Biochemist: The target is a putative ankyrin repeat protein from sunflower, Helianthus annuus, possibly just one domain of it: MQNKFQQEENLGGSSNKKTKNRDIHSSLCKFTVKGDWSKAESILKKDKNLVTKAISSDFSTMLHIAVGIGHNEFVKKLLTYINDEQVLQKRDSDGSTALHIAAIVGNKHAAELLVKKNKKLLRITDQNGDEPLHKAYENMHLDTIGYLLKAVKDSGKPTQSSSDVSVGHPNDEIGVRLLVNAISAKQYSKYTY

The starting design is a 63-residue minibinder: SEGELEKLISVLKEGYHMKSPGDQEALKQRTTAAYARKNGWTTPAEIQRAADIVRDFFDKELN

A model of the two together, with the target as the first chain:
Amino acid sequence: MQNKFQQEENLGGSSNKKTKNRDIHSSLCKFTVKGDWSKAESILKKDKNLVTKAISSDFSTMLHIAVGIGHNEFVKKLLTYINDEQVLQKRDSDGSTALHIAAIVGNKHAAELLVKKNKKLLRITDQNGDEPLHKAYENMHLDTIGYLLKAVKDSGKPTQSSSDVSVGHPNDEIGVRLLVNAISAKQYSKYTY
Amino acid sequence: SEGELEKLISVLKEGYHMKSPGDQEALKQRTTAAYARKNGWTTPAEIQRAADIVRDFFDKELN
Repeated sequence: MQNKFQQEENLGGSSNKKTKNRDIHSSLCKFTVKGDWSKAESILKKDKNLVTKAISSDFSTMLHIAVGIGHNEFVKKLLTYINDEQVLQKRDSDGSTALHIAAIVGNKHAAELLVKKNKKLLRITDQNGDEPLHKAYENMHLDTIGYLLKAVKDSGKPTQSSSDVSVGHPNDEIGVRLLVNAISAKQYSKYTY
Repeated sequence: SEGELEKLISVLKEGYHMKSPGDQEALKQRTTAAYARKNGWTTPAEIQRAADIVRDFFDKELN
């Protein structure tokens, strides 16, 4: 029976519903990329469900895009529209949440805003099994690593994780590289006048 | 810079203390091997020198 799909296409009164939705998503993506909150908000006020939608070909939501570009005032305002933790936990084509994106690009301020809103984001893994902290290590964003380490520690129980801190484990290969660099810098500074 | 080095060491210290004792020991051993490799050190005496340097760093900066 075609009525289920036909009804959805005809609720807006035209066979062009897919084209209209693509135009709305394209406009919203453009304004998000530009950090134009006023124009993005005018669209959101007509349909708040758009905060849940993938609006780009990589399945990014508005939140992913704004965090990745670094439009932190836009992020702050967008978060006042998001009260559902499922929206905060939306994953792009790589399985990344917005917190993964913050870690990848080193957007510490967005990471703080996101964790304050929902601490469960710290433990969500992408499609490679990587938590946001791991992404910050991979990309060597020291300020963001420092924040996410503290946030993971505060969310975990040290006594229950005394044998192993499984949440937020950094890749040891990256950790080793950073240690060798730090040791080398310390040895060199002993001989620099 | 020295400020960047201190920040890096602070981050490494926090991450180190989140590891189990077994993982901490494994990290020391892997760091020793990587440090020796970076310096082109291959003899037993050179590898022991790398181990001493790494242990001293861990004791003074991370513990």

Where do they meet?

Structural biologist: The binder's three helices cover a largely helical target surface, including hydrophobic Leu142, Leu149, Leu178, Leu179 and Ile183 and charged Asp143, Asp172 and Lys186. Every structure and binding effect here is computed rather than measured.

Biochemist: Is the variant with L12F, A34M and K38N a stronger binder?

Structural biologist: No, it's predicted to be weaker, with no reliable pose. Originally, binder Leu12 rests on target Leu178 and Leu179, Ala34 grazes Val176 and Val180, and Lys38 hydrogen-bonds to Ser184. Crowding or a lost hydrogen bond could be responsible.

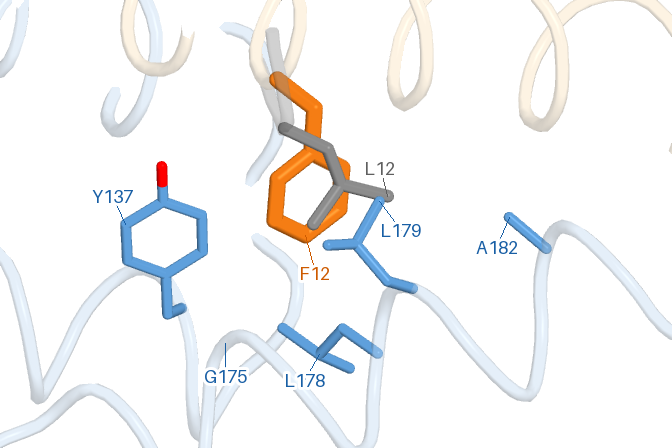
L12F near target Leu178 and Leu179, with the old side chain gray, the new one orange and target residues blue. In every panel, a dashed line is a polar contact in that particular model; the description keeps to bonds found in a majority of the models.

Biochemist: Are L27F, R30I and D56Y likely to make it stickier?

Structural biologist: No, likely far less sticky, and no convincing complex emerges. Binder Leu27 normally meets target Leu179, while Asp56 hardly reaches Lys190. Isoleucine cannot replace Arg30's salt bridge to target Asp172, though any of the three edits might contribute.

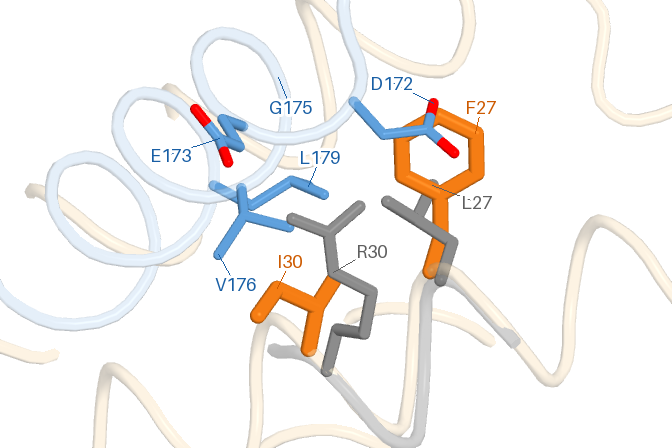
R30I and L27F laid onto the earlier pose, near target Asp172, Val176 and Leu179.

Biochemist: I9W: good idea or bad for binding?

Structural biologist: Bad; predicted binding drops sharply and the pose becomes uncertain. Ile9, in the binder's first helix, lies against target Lys186, where a bulky indole may not fit.

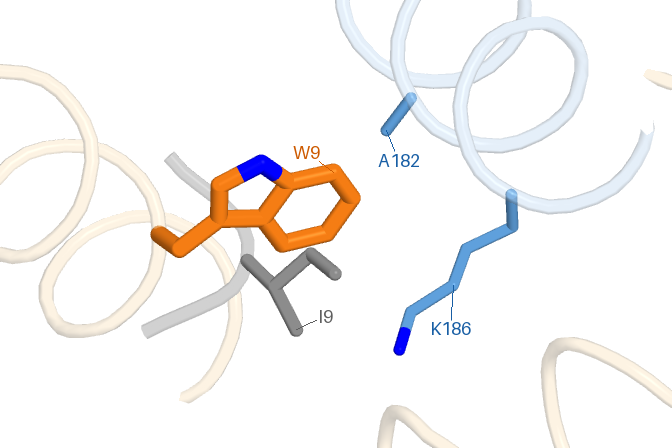
I9W laid onto the earlier pose, near target Ala182 and Lys186.

Biochemist: Does L5T bind more tightly or more loosely?

Structural biologist: Neither; it's expected to bind about as well. Binder Leu5 covers target Ala182, Ala185 and Lys186. Threonine keeps only Ala185, while binder Val11 picks up target Leu142, perhaps compensating. The starting design remains the current lead.

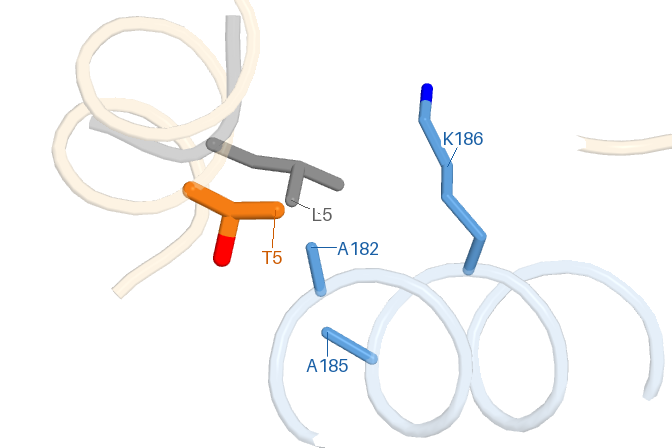
L5T beside target Ala182, Ala185 and Lys186.

Biochemist: Is G15F a stronger binder?

Structural biologist: No, it's modelled as about equal, so it isn't kept. Binder Gly15 skims target Tyr137 and Leu149, whereas phenylalanine reaches Pro170 and Gly175. Binder Val54 gains target Ile183, but Ile9 loses Lys186, so the changes may cancel.

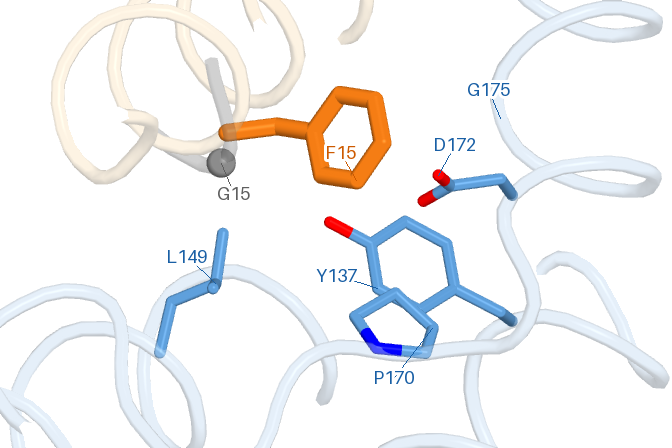
G15F among target Tyr137, Leu149, Pro170 and Gly175.

Biochemist: Are E14L, S20T and V54I likely to make it stickier?

Structural biologist: Yes, likely stickier, and this becomes the current lead. Binder Glu14 only brushes the target, but leucine settles against Leu149 and Lys150. In the third helix, Ile54 engages target Ile183, which valine scarcely reached. Loop position 20 has no steady contact either way, and binder Lys38 loses target Val180. Added hydrophobic packing plausibly helps, but no edit can be credited individually.

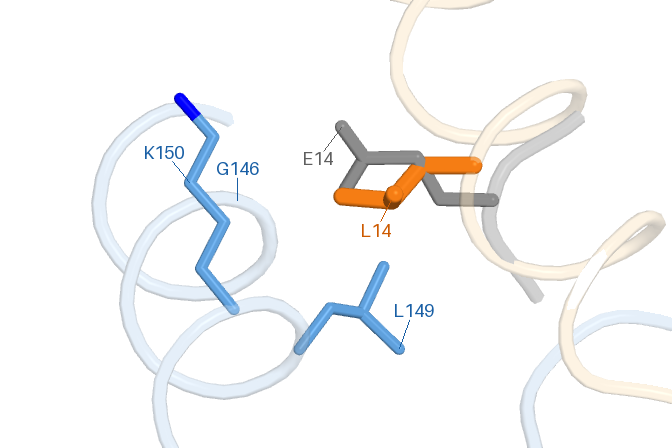
E14L beside target Gly146, Leu149 and Lys150.

Biochemist: G15A: good idea or bad?

Structural biologist: Good; predicted affinity rises greatly, making this the current lead. Binder Gly15 grazes target Leu149, and alanine only lightly touches Tyr137, Leu149 and Val165, while binder Tyr35 loses target Val180. Those contacts hardly explain the gain. Alanine may steady the first helix without phenylalanine's bulk.

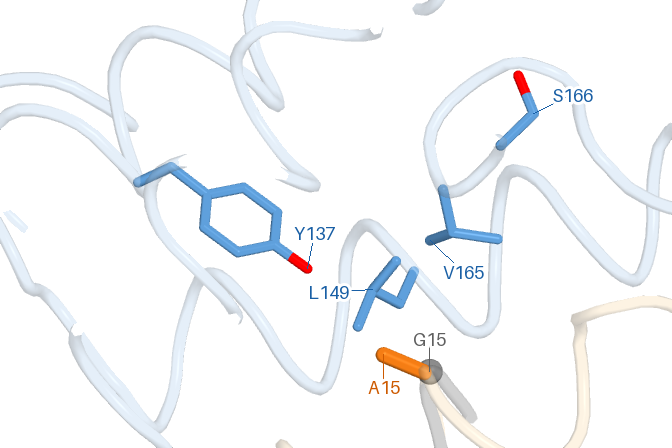
G15A near target Tyr137, Leu149 and Val165.

Biochemist: With M18Q, T31H and F57S, is binding tighter or looser than the current lead's?

Structural biologist: Much looser, by prediction, with no dependable pose. Binder Met18 normally lies on target Leu149 and Lys153, Phe57 covers Ala182, Ile183 and Lys186, and Thr31 skims the same helix. Polar replacements probably suit these greasy patches poorly, though their effects can't be separated.

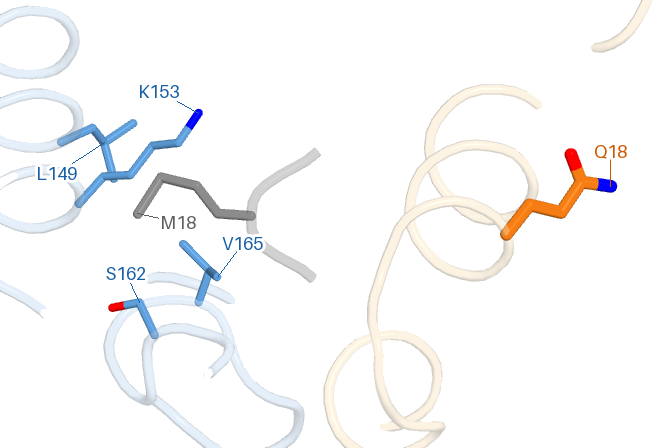
M18Q laid onto the earlier pose, near target Leu149 and Lys153.

Biochemist: Is R30E a stronger binder?

Structural biologist: No, it's predicted to be far weaker. Arg30, in the binder's second helix, pairs with target Asp172. Glutamate loses that bridge, merely grazes Val176 and probably repels the aspartate. The current lead's contacts with a target loop also vanish: binder Lys19 with Val165, including a backbone hydrogen bond, and binder Asp23 with Val167.

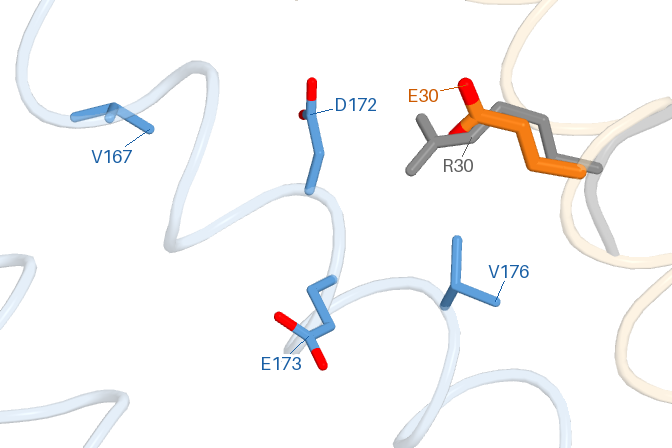
R30E near target Asp172, Glu173 and Val176.

Biochemist: Is L14I likely to make it stickier?

Structural biologist: No, likely much less sticky. Binder Leu14 spans target Leu149 and Lys150, but isoleucine keeps only Leu149. The loop contacts go too, despite added packing elsewhere. Branching near the backbone may cost reach and helix stability.

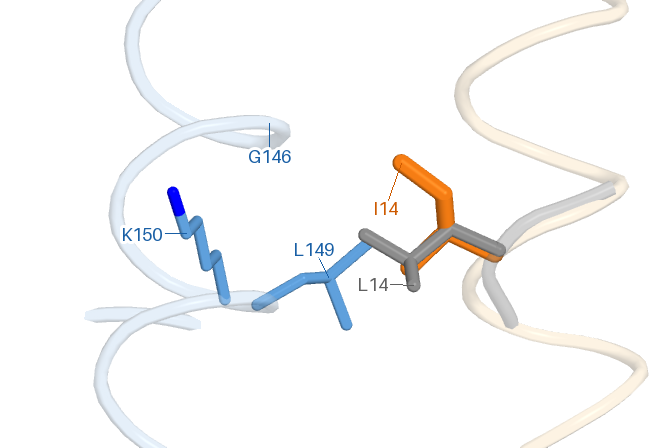
L14I beside target Leu149 and Lys150.

Biochemist: I54W: good idea or bad?

Structural biologist: Bad; computed binding drops. Tryptophan keeps binder Ile54's contact with target Ile183 and adds Leu179, and the second helix gains packing, yet the loop contacts disappear. The large ring may shift how the binder sits.

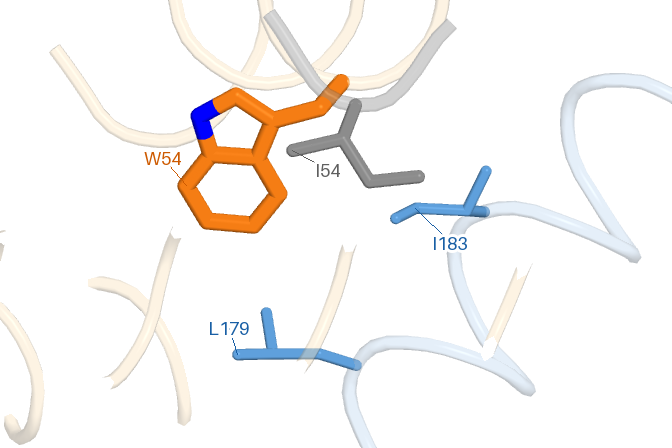
I54W beside target Leu179 and Ile183.

Biochemist: Does E4Q bind more tightly or more loosely?

Structural biologist: Far more loosely, in the prediction. Binder Glu4 and its replacement both just skim target Leu142, so local contacts don't explain it. The loop contacts are lost again, which suggests they are fragile even to distant edits.

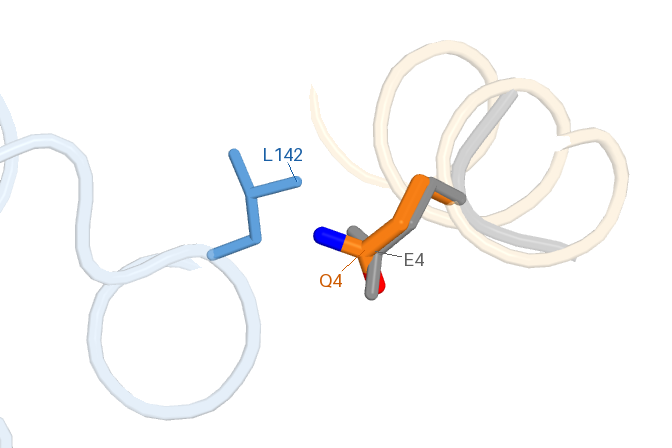
E4Q near target Leu142.

Biochemist: Is the variant with A15M, K19Q and A34S stronger?

Structural biologist: No, it's expected to be much weaker. Binder Gln19 rests on target His169, giving up lysine's hold on Val165 and its salt bridge to Asp172. Met15 and Ser34 touch the target only lightly, like the alanines before them, and binder Asp23 loses target Val167. The missing charge is a suspect, but it isn't tested alone.

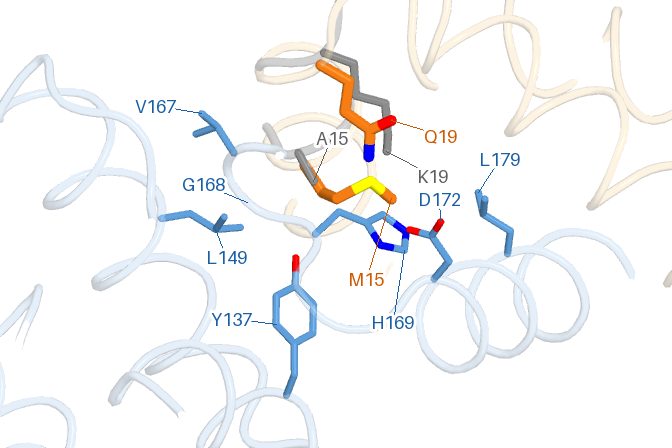
K19Q and A15M near target Tyr137, Leu149, His169 and Asp172.

Biochemist: Are L12I, L14V and F57G likely to make it stickier?

Structural biologist: No, likely far less sticky, with no trustworthy pose. The binder's original side chains cover target Leu178 and Leu179, Leu149 and Lys150, and the Ile183 patch, respectively. Reshaping or removing all three probably undermines both packing and helices.

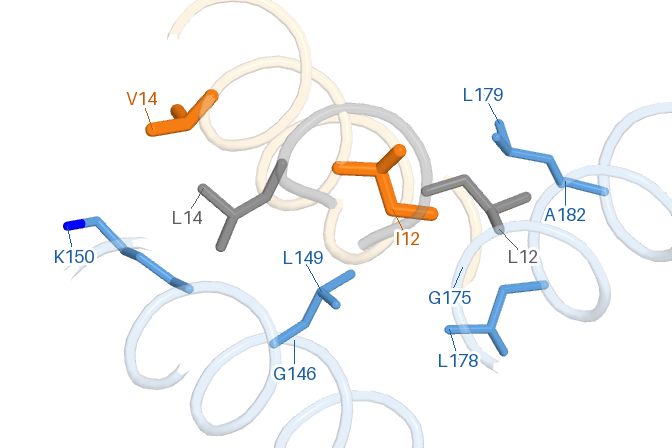
L12I and L14V near target Leu149, Lys150, Leu178 and Leu179.

Biochemist: E61W: good idea or bad?

Structural biologist: Bad; predicted binding falls steeply. Binder Glu61 forms a salt bridge with target Lys186, whereas tryptophan only leans on it, apparently a poor substitute. Binder Leu14 also loses target Lys150, and Lys19 loses Val165.

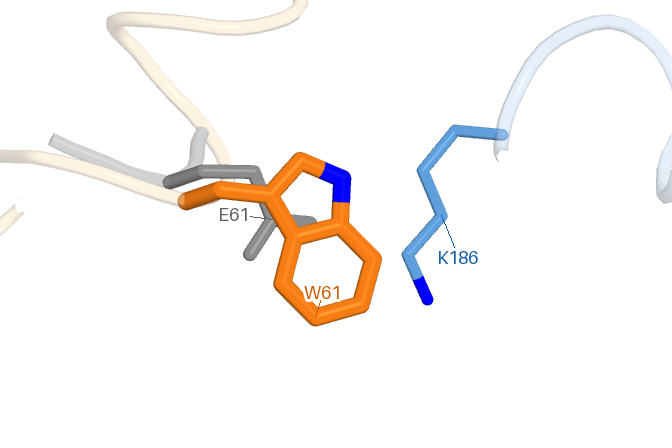
E61W beside target Lys186.

Biochemist: Which design is best overall?

Structural biologist: The one carrying E14L, G15A, S20T and V54I, with a confidently modelled interface and far better predicted binding than the start: SEGELEKLISVLKLAYHMKTPGDQEALKQRTTAAYARKNGWTTPAEIQRAADIIRDFFDKELN

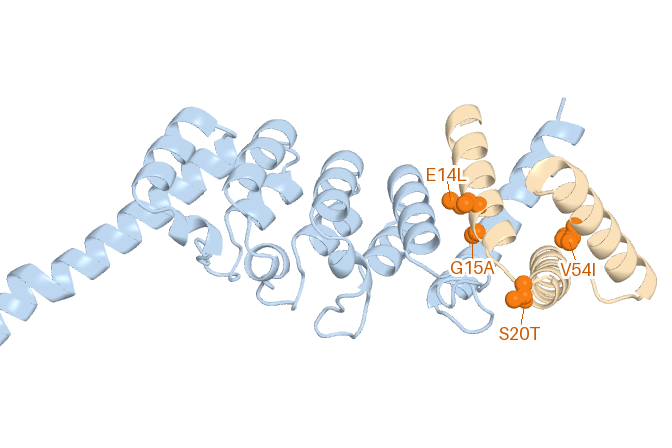
The final complex, target pale blue and binder pale orange, with side chains that differ from the start as orange spheres.

Biochemist: So what does this target want?

Structural biologist: The predictions favor a fitted hydrophobic face. Binder Leu8, Val11, Leu12, Leu27 and Phe58 cover target Leu142, Ile145, Leu178 and Leu179. Leu14 and Met18 cover target Leu149, while Tyr35, Ile54 and Phe57 meet Ile183. Some of these are never edited, and others only in groups. Position 15 does best with alanine, and position 5 tolerates threonine.

They also favor complementary charges: binder Lys19 and Arg30 against target Asp172, Lys7 against Asp143, and Glu61 against Lys186. They argue against tryptophan at binder positions 9, 54 and 61, isoleucine at 14, glutamate at 30 and, for unclear reasons, glutamine at 4.